Mutations in a nanobody modelled against a NifU family protein

The starting design was a 126-residue nanobody (VHH), modelled with all three CDR loops against a largely helical face of a NifU family protein from Actinomycetes. All structures and outcomes described here were computed, and none was tested by experiment. Residues are numbered sequentially along each chain, not by an antibody scheme.

Target sequence: MSEHEAEINEVVGAMNELVARDGGKVSVLGYEEAAARLQLDYDTGRNAECETCLITPDTLRDFVKEGLRSRGVAVADVVVHPS

Starting design: QVQLQESGGGLVQAGGSLRLSCAASGNTFGIVDTGWYRQAPGKERELVASIAIFRKPEYADSVKGRFTISRDNAKNTVYLQMNSLKPEDTAVYYCAAIDVFKSKRLDMSEENINYWGQGTQVTVSS

Predicted structure:
């Protein structure tokens, strides 16, 4: 069981409720405990060439970091892999 | 940490118009859904209109075609344009918002609302 699994699942769940509105999906690829780095997959459900779409990988990273921080979890990094 | 401030209420004749404003201040980063509730004397509070990220605006049947909700992201302000007002629209109107990091559900049901304004009175005389 990885560290912070419950908090990570809650934040990813909230992100999925949000991005599902636009056909997107967020999945946990892994959590690197020594580096405190969370790896996520983000299928935006949108045209990859759409730079004006509402939630970018960078915005998702910021949402996830804030969601974890509000639950008392400070990670060194959140890496969002677009798919 | 988030404050919602309504303005624009008042007394108006039936058939008239008002525009309500809901200005959000503080840490508004997580606000993804905003809406307007109203409560008439002796009645339960009801959702009138909502505007949400990735969704078309939604309206109560009683106000469709007369009310329009809109958002100005630069001002962190949501508006409710109320046209063709009727005496039955008389109520205290409340701004309500959902923070994606605090609510378990992203729907505008009262139990999911994280932030409420203090309300603004709208009175429509016949």
């Amino acid at each position: 069981m990885s560290e912070h699994e419950a908090e990570i699942n809650e934040v990813v769940g909230a992100m999925n409720e949000l991005v599902a509105r636009d056909g997107g999906k967020v999945s946990v690829l892994g959590y690197e405990e020594a580096a405190a780095r969370l790896q996520l997959d983000y299928d935006t459900g949108r045209n990859a060439e759409c730079e004006t779409c509402l939630i970018t990988p960078d915005t998702l990273r910021d949402f996830v970091k804030e969601g974890l921080r509000s639950r008392g979890v400070a990670v060194a990094d959140v890496v969002v892999h677009p798919s | 940490q988030v404050q919602l401030q309504e303005s624009g209420g008042g007394l108006v004749q039936a058939g008239g118009s008002l525009r309500l404003s809901c200005a959000a201040s503080g840490n508004t980063f997580g606000i993804v859904d905003t809406g307007w509730y109203r409560q008439a004397p002796g009645k339960e509070r009801e959702l009138v209109a909502s505007i949400a990220i990735f969704r078309k605006p939604e309206y109560a049947d009683s106000v469709k075609g007369r009310f329009t909700i809109s958002r100005d992201n630069a001002k962190n302000t949501v508006y409710l344009q109320m046209n063709s007002l009727k005496p039955e629209d008389t109520a205290v109107y409340y701004c309500a918002a959902i923070d994606v990091f605090k609510s378990k559900r992203l729907d505008m049901s009262e139990e999911n609302i994280n932030y409420w304004g203090q309300g603004t009175q709208v009175t429509v005389s016949s």

In CDR1, F29 lay against the target's D62, F63 and E66, while D33 formed a salt bridge with target R21. CDR2 reached the target's L18, R21 and D22 and its loop residues L54 and I55. In CDR3, V100 and F101 covered target M15, and L106 rested on target E17, L18 and R21. Each variant was made from the current lead, initially this design, and compared with it. All mutations were in the binder.

The first variant, D33W/F54H, altered the salt-bridging aspartate and a phenylalanine that touched target R21, D22, L54 and I55. Predicted binding deteriorated. W33 found no stable partner, and H54 lay against target L18 and C53. Losing the charge pair with R21 probably contributed.

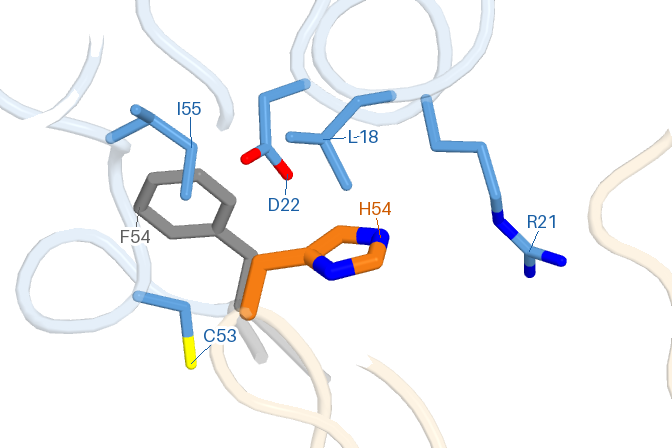
F54H near target L18, R21, D22 and C53, with the old binder laid onto the new pose, the old side chain gray, the new one orange and target residues blue. The close-ups each come from a single predicted structure, whose polar contacts are dashed; the text goes by what most predictions agree on, which may be fewer bonds.

D33R/R55K/V100T/L106F changed the same aspartate, an arginine close to target R21, and the CDR3 residues on target M15 and L18. Introducing it lowered the predicted affinity. No reliable pose emerged, although a positive residue at 33 would be expected to repel R21.

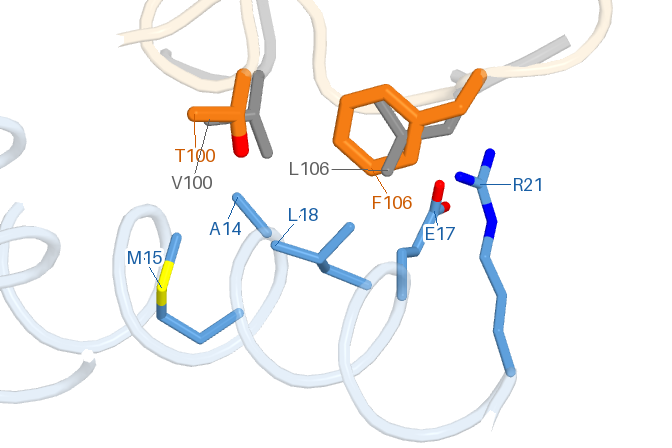
L106F and V100T laid onto the earlier pose, near target M15, E17, L18 and R21.

F54H/K56R/F101Y combined the histidine with changes to a lysine lacking stable contacts and to the ring on target M15, F63, E66 and G67. The variant showed essentially unchanged predicted binding and was not kept. Y101 added a hydrogen bond to the backbone of target F63, and binder R55 paired with target D22, but binder I53 and L106 each lost a backbone hydrogen bond. Gains and losses may have cancelled.

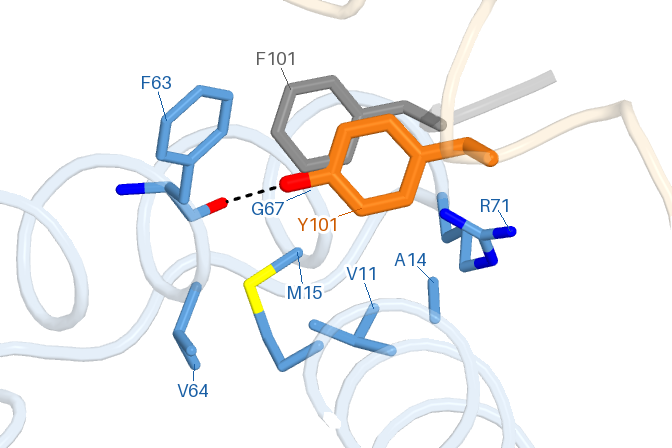
F101Y beside target M15, F63, G67 and R71.

F54W/L106Y enlarged the two residues that flanked target R21. Binding was predicted to be much weaker. The complex could not be modelled with confidence, perhaps because one or both larger rings lacked room.

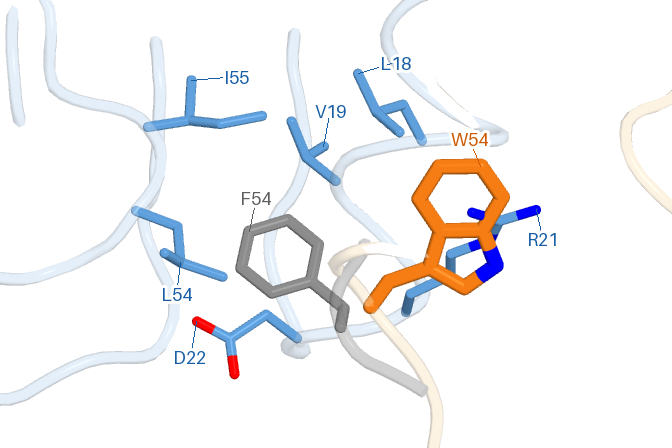
F54W laid onto the earlier pose, near target R21, D22, L54 and I55.

I53V/F54I/R55Y/L106Y replaced four residues that all contacted target R21, including the isoleucine that also touched target L18. Computed binding declined. The placement was again uncertain, so the contacts could not identify a cause.

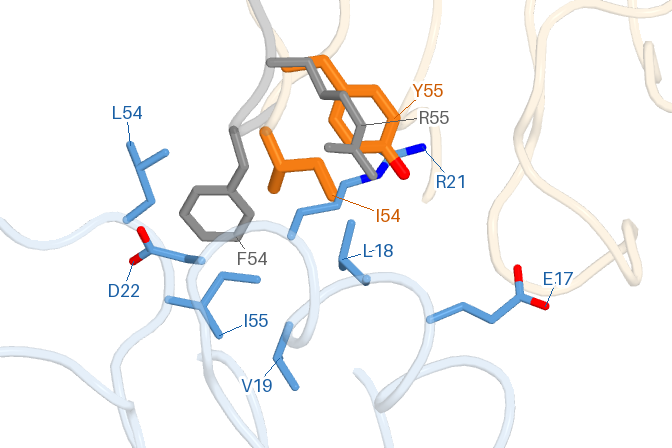
F54I and R55Y laid onto the earlier pose, near target R21, D22 and I55.

G30S/F54H/F101Y changed a glycine with no stable contact, together with the phenylalanines on target I55 and M15. These mutations raised the predicted affinity, and the variant became the current lead. H54 met target C53 and I55, while Y101 reached target V11 and A14 and hydrogen-bonded to the F63 backbone. Binder V32 and I53 gained contact with F63, and binder R55 paired with target D22. S30 only grazed F63, yet the similar F54H/K56R/F101Y had brought no gain, so the serine may have helped by restraining CDR1.

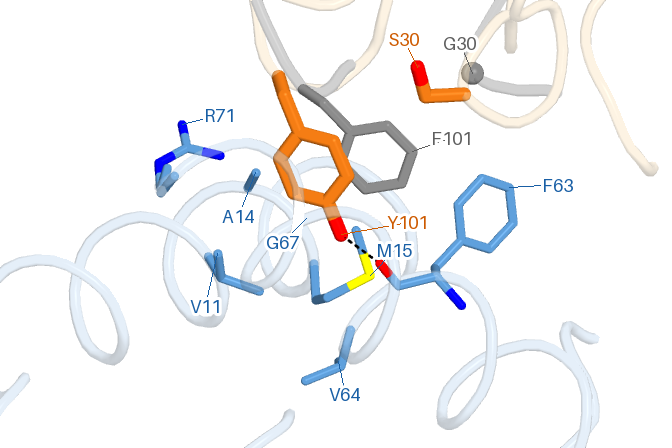
F101Y and G30S near target V11, A14, M15 and F63.

F29Y/L106M altered the ring on target D62, F63 and E66 and the leucine on target E17, L18 and R21. The variant showed reduced binding in the prediction. Y29 retained only E66, M106 made only a backbone hydrogen bond to R21, and the salt bridges of binder D33 and R55 disappeared. Looser packing may have unsettled these charge pairs.

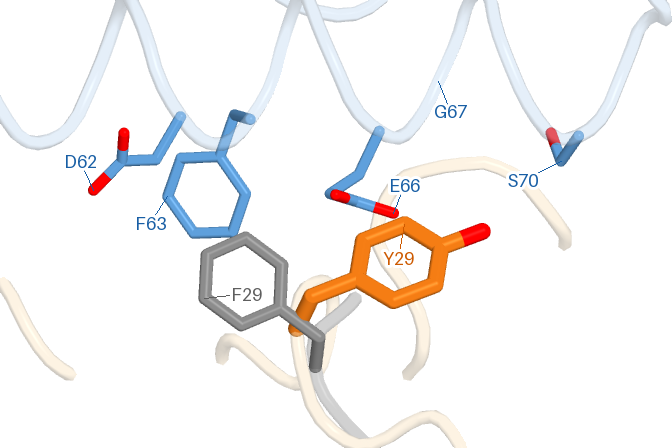
F29Y beside target D62, F63 and E66.

F29A/A52D/K56R/N114A removed that same ring, changed two residues that brushed target R21 and E49, respectively, and replaced an asparagine outside the interface. Binding was predicted to improve, and this became the current lead. A29 touched only target E66, while D52 still barely reached R21. R56 took over the salt bridge to target D22 from binder R55, and H54 gained a hydrogen bond to D22. This polar network may explain the gain, although no mutation was isolated.

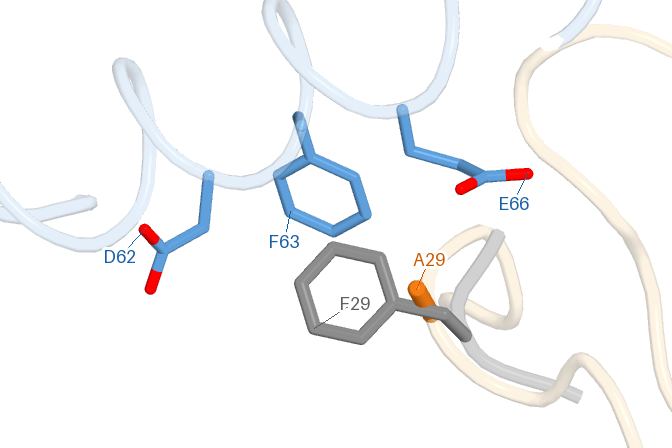
F29A beside target D62, F63 and E66.

N27S/S30T/I31F/V32L remodelled CDR1, where V32 rested on target L18 and F63 and the others lightly touched target R69, F63 or E66. Predicted binding deteriorated sharply. L32 kept both partners and T30 lay against E66, although binder V100 lost target A14. These modest changes did not explain so large a fall.

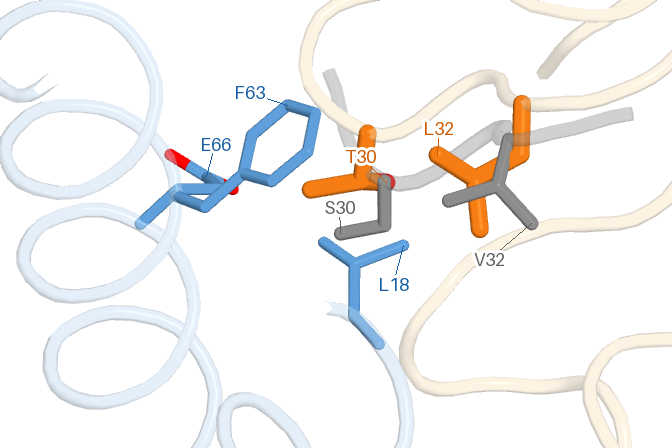
V32L and S30T near target L18, F63 and E66.

H54D/Y101R placed charges at the histidine bonded to target D22 and the tyrosine on target V11, A14, M15 and G67. Introducing them greatly lowered the predicted affinity, and no dependable pose remained. An aspartate would probably repel D22, and arginine seemed poorly suited to the tyrosine's mostly nonpolar patch.

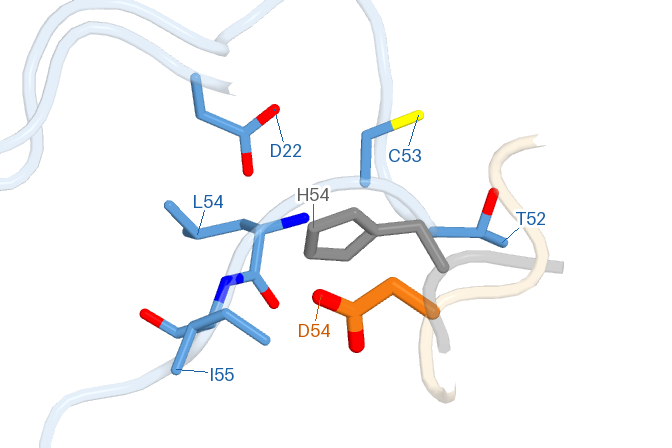
H54D near target D22, C53, L54 and I55.

Y101F/L106Y removed the hydroxyl from the ring bonded to the target's F63 backbone and enlarged the leucine on target E17 and L18. The variant showed far weaker predicted binding. F101 covered the same patch without that bond, Y106 lacked the backbone bond to target R21, and binder V100 lost target A14 and L18. Either mutation could have displaced CDR3.

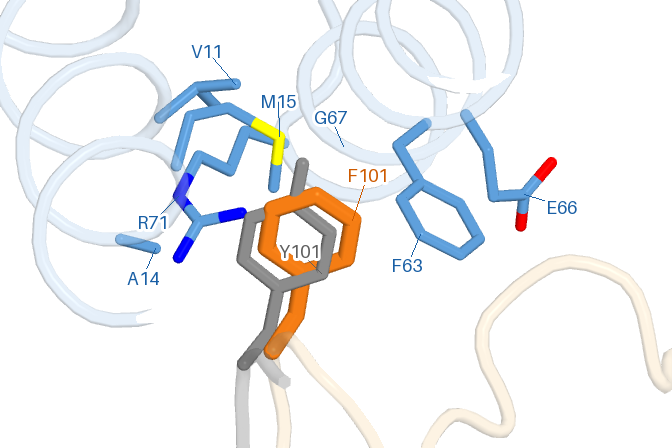
Y101F beside target M15, F63 and G67.

T34M/I98N changed a threonine with no stable target contact and an isoleucine that just reached target R21. Binding was computed to be stronger, making this the current lead. Neither new residue held a contact with the target. Binder L106 regained its backbone bond to target E17 and its packing on R21, although R56 lost its salt bridge. The benefit was presumably indirect, perhaps through the seating of CDR3.

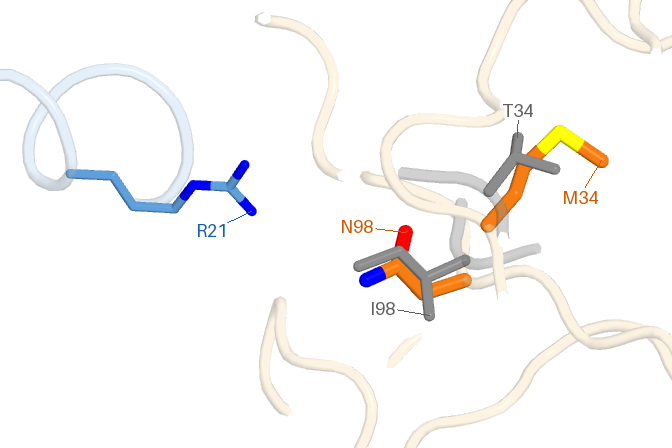
I98N and T34M, shown with target R21.

H54W/R105S replaced the histidine between target D22 and the C53–I55 loop, and an arginine that skimmed target E17. Predicted binding fell steeply. W54 still bonded to D22 but left target C53 and L54, and the pose shifted, breaking hydrogen bonds from binder N27 and L106. The indole may have been too bulky for this site.

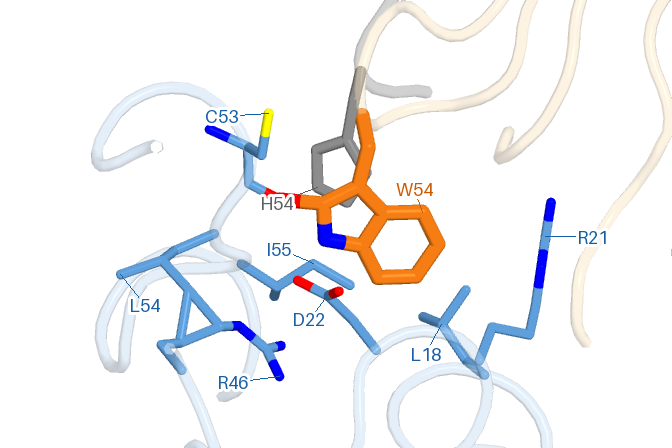
H54W near target R21, D22, C53 and I55.

A29I/I53M/R105E altered residues on target E66, on target I55 and F63, and near target E17, respectively. These mutations lowered the expected affinity. All three kept their partners, leaving the cause unclear, although E105 brought a like charge near E17 and binder H54 lost its packing on target D22.

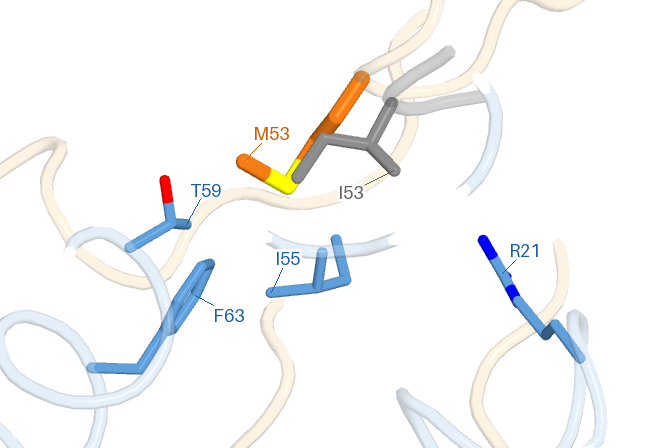
I53M beside target I55 and F63.

S30G/D33E/H54W/V100P changed the serine near target F63, the partners of target R21 and D22, and the valine on target A14, M15 and F63. The variant showed greatly reduced predicted binding. It adopted a different pose, with E33 unpaired and W54 on the patch around target M15 that Y101 had occupied. Several anchors had apparently been disturbed at once.

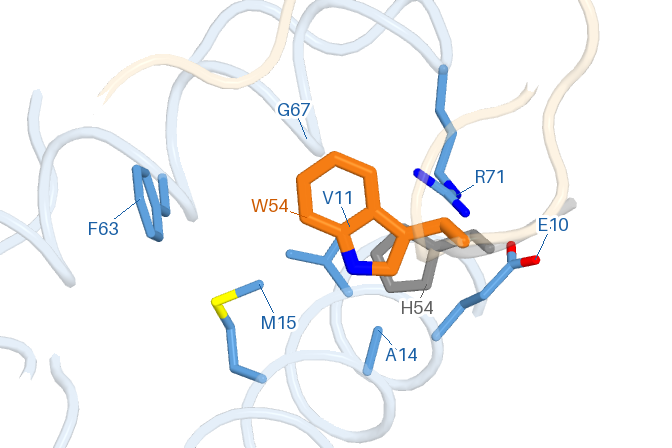
H54W near target V11, A14, M15 and R71, with the old binder laid onto the new pose.

S30M/L106F enlarged the serine that grazed target F63 and E66 and the leucine on target E17, L18 and R21. Binding was predicted to weaken substantially. M30 pressed against F63 and E66 and F106 kept its neighbours, but the backbone bond to E17 vanished and binder V100 left target A14 and M15. The added bulk may have lifted CDR3 from the helix.

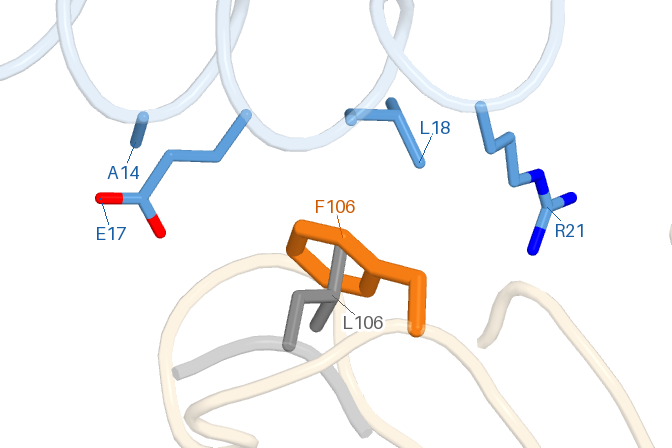
L106F beside target E17, L18 and R21.

A29P/S30K/R56S/L106S changed two CDR1 residues near target E66, the arginine on target C53, and the leucine on target L18. Computed binding deteriorated markedly, with no trustworthy pose. Serine would offer L18 little nonpolar surface, and proline might distort CDR1.

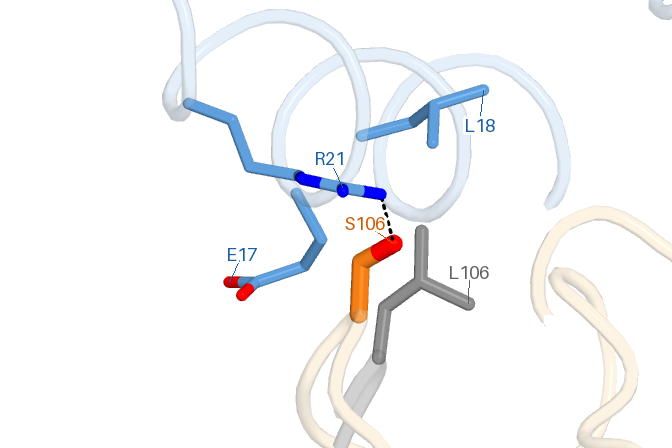
L106S near target E17, L18 and R21.

I53Q/V100P/Y101D replaced three residues that all contacted target F63, two of which also covered target M15. Introducing them sharply lowered the predicted affinity. The binder could not be placed reliably, plausibly because polar groups now faced a hydrophobic surface.

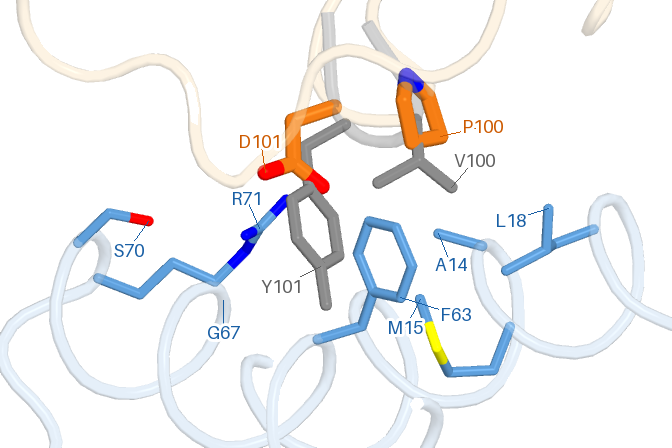
Y101D and V100P laid onto the earlier pose, near target A14, M15, F63 and G67.

The best design was therefore the T34M/I98N variant, which carried F29A/G30S/T34M/A52D/F54H/K56R/I98N/F101Y/N114A relative to the start. It was predicted to bind far better than the starting design, with a confidently modelled interface.

Final design: QVQLQESGGGLVQAGGSLRLSCAASGNTASIVDMGWYRQAPGKERELVASIDIHRRPEYADSVKGRFTISRDNAKNTVYLQMNSLKPEDTAVYYCAANDVYKSKRLDMSEENIAYWGQGTQVTVSS

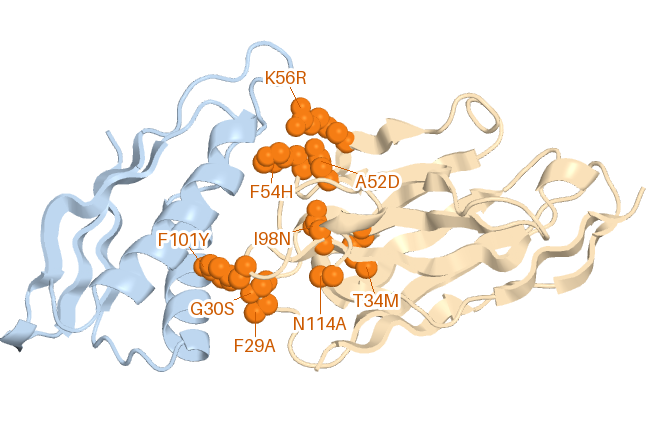
The final complex, with the target pale blue, the binder pale orange and the side chains that differ from the start as orange spheres.

Overall, the predictions favored close nonpolar cover of the target's A14, M15, L18 and F63, bordered by specific polar contacts. In the binder, this meant aliphatic residues at 32, 53 and 100, and a tyrosine at 101 that could both cover M15 and bond to the F63 backbone. They also favored aspartate at 33 opposite target R21, histidine at 54 between target D22 and the C53–I55 loop, and leucine at 106, with its backbone bonded to target E17 and R21. Near target E66, a hydrogen bond from binder N27 and small residues at 29 and 30 sufficed. The changes to avoid were tryptophan at 54, charge at 101, proline at 100 and replacement of D33 or L106. Each appeared only in variants with weaker predicted binding, though always alongside other mutations, so their individual costs remained inferences.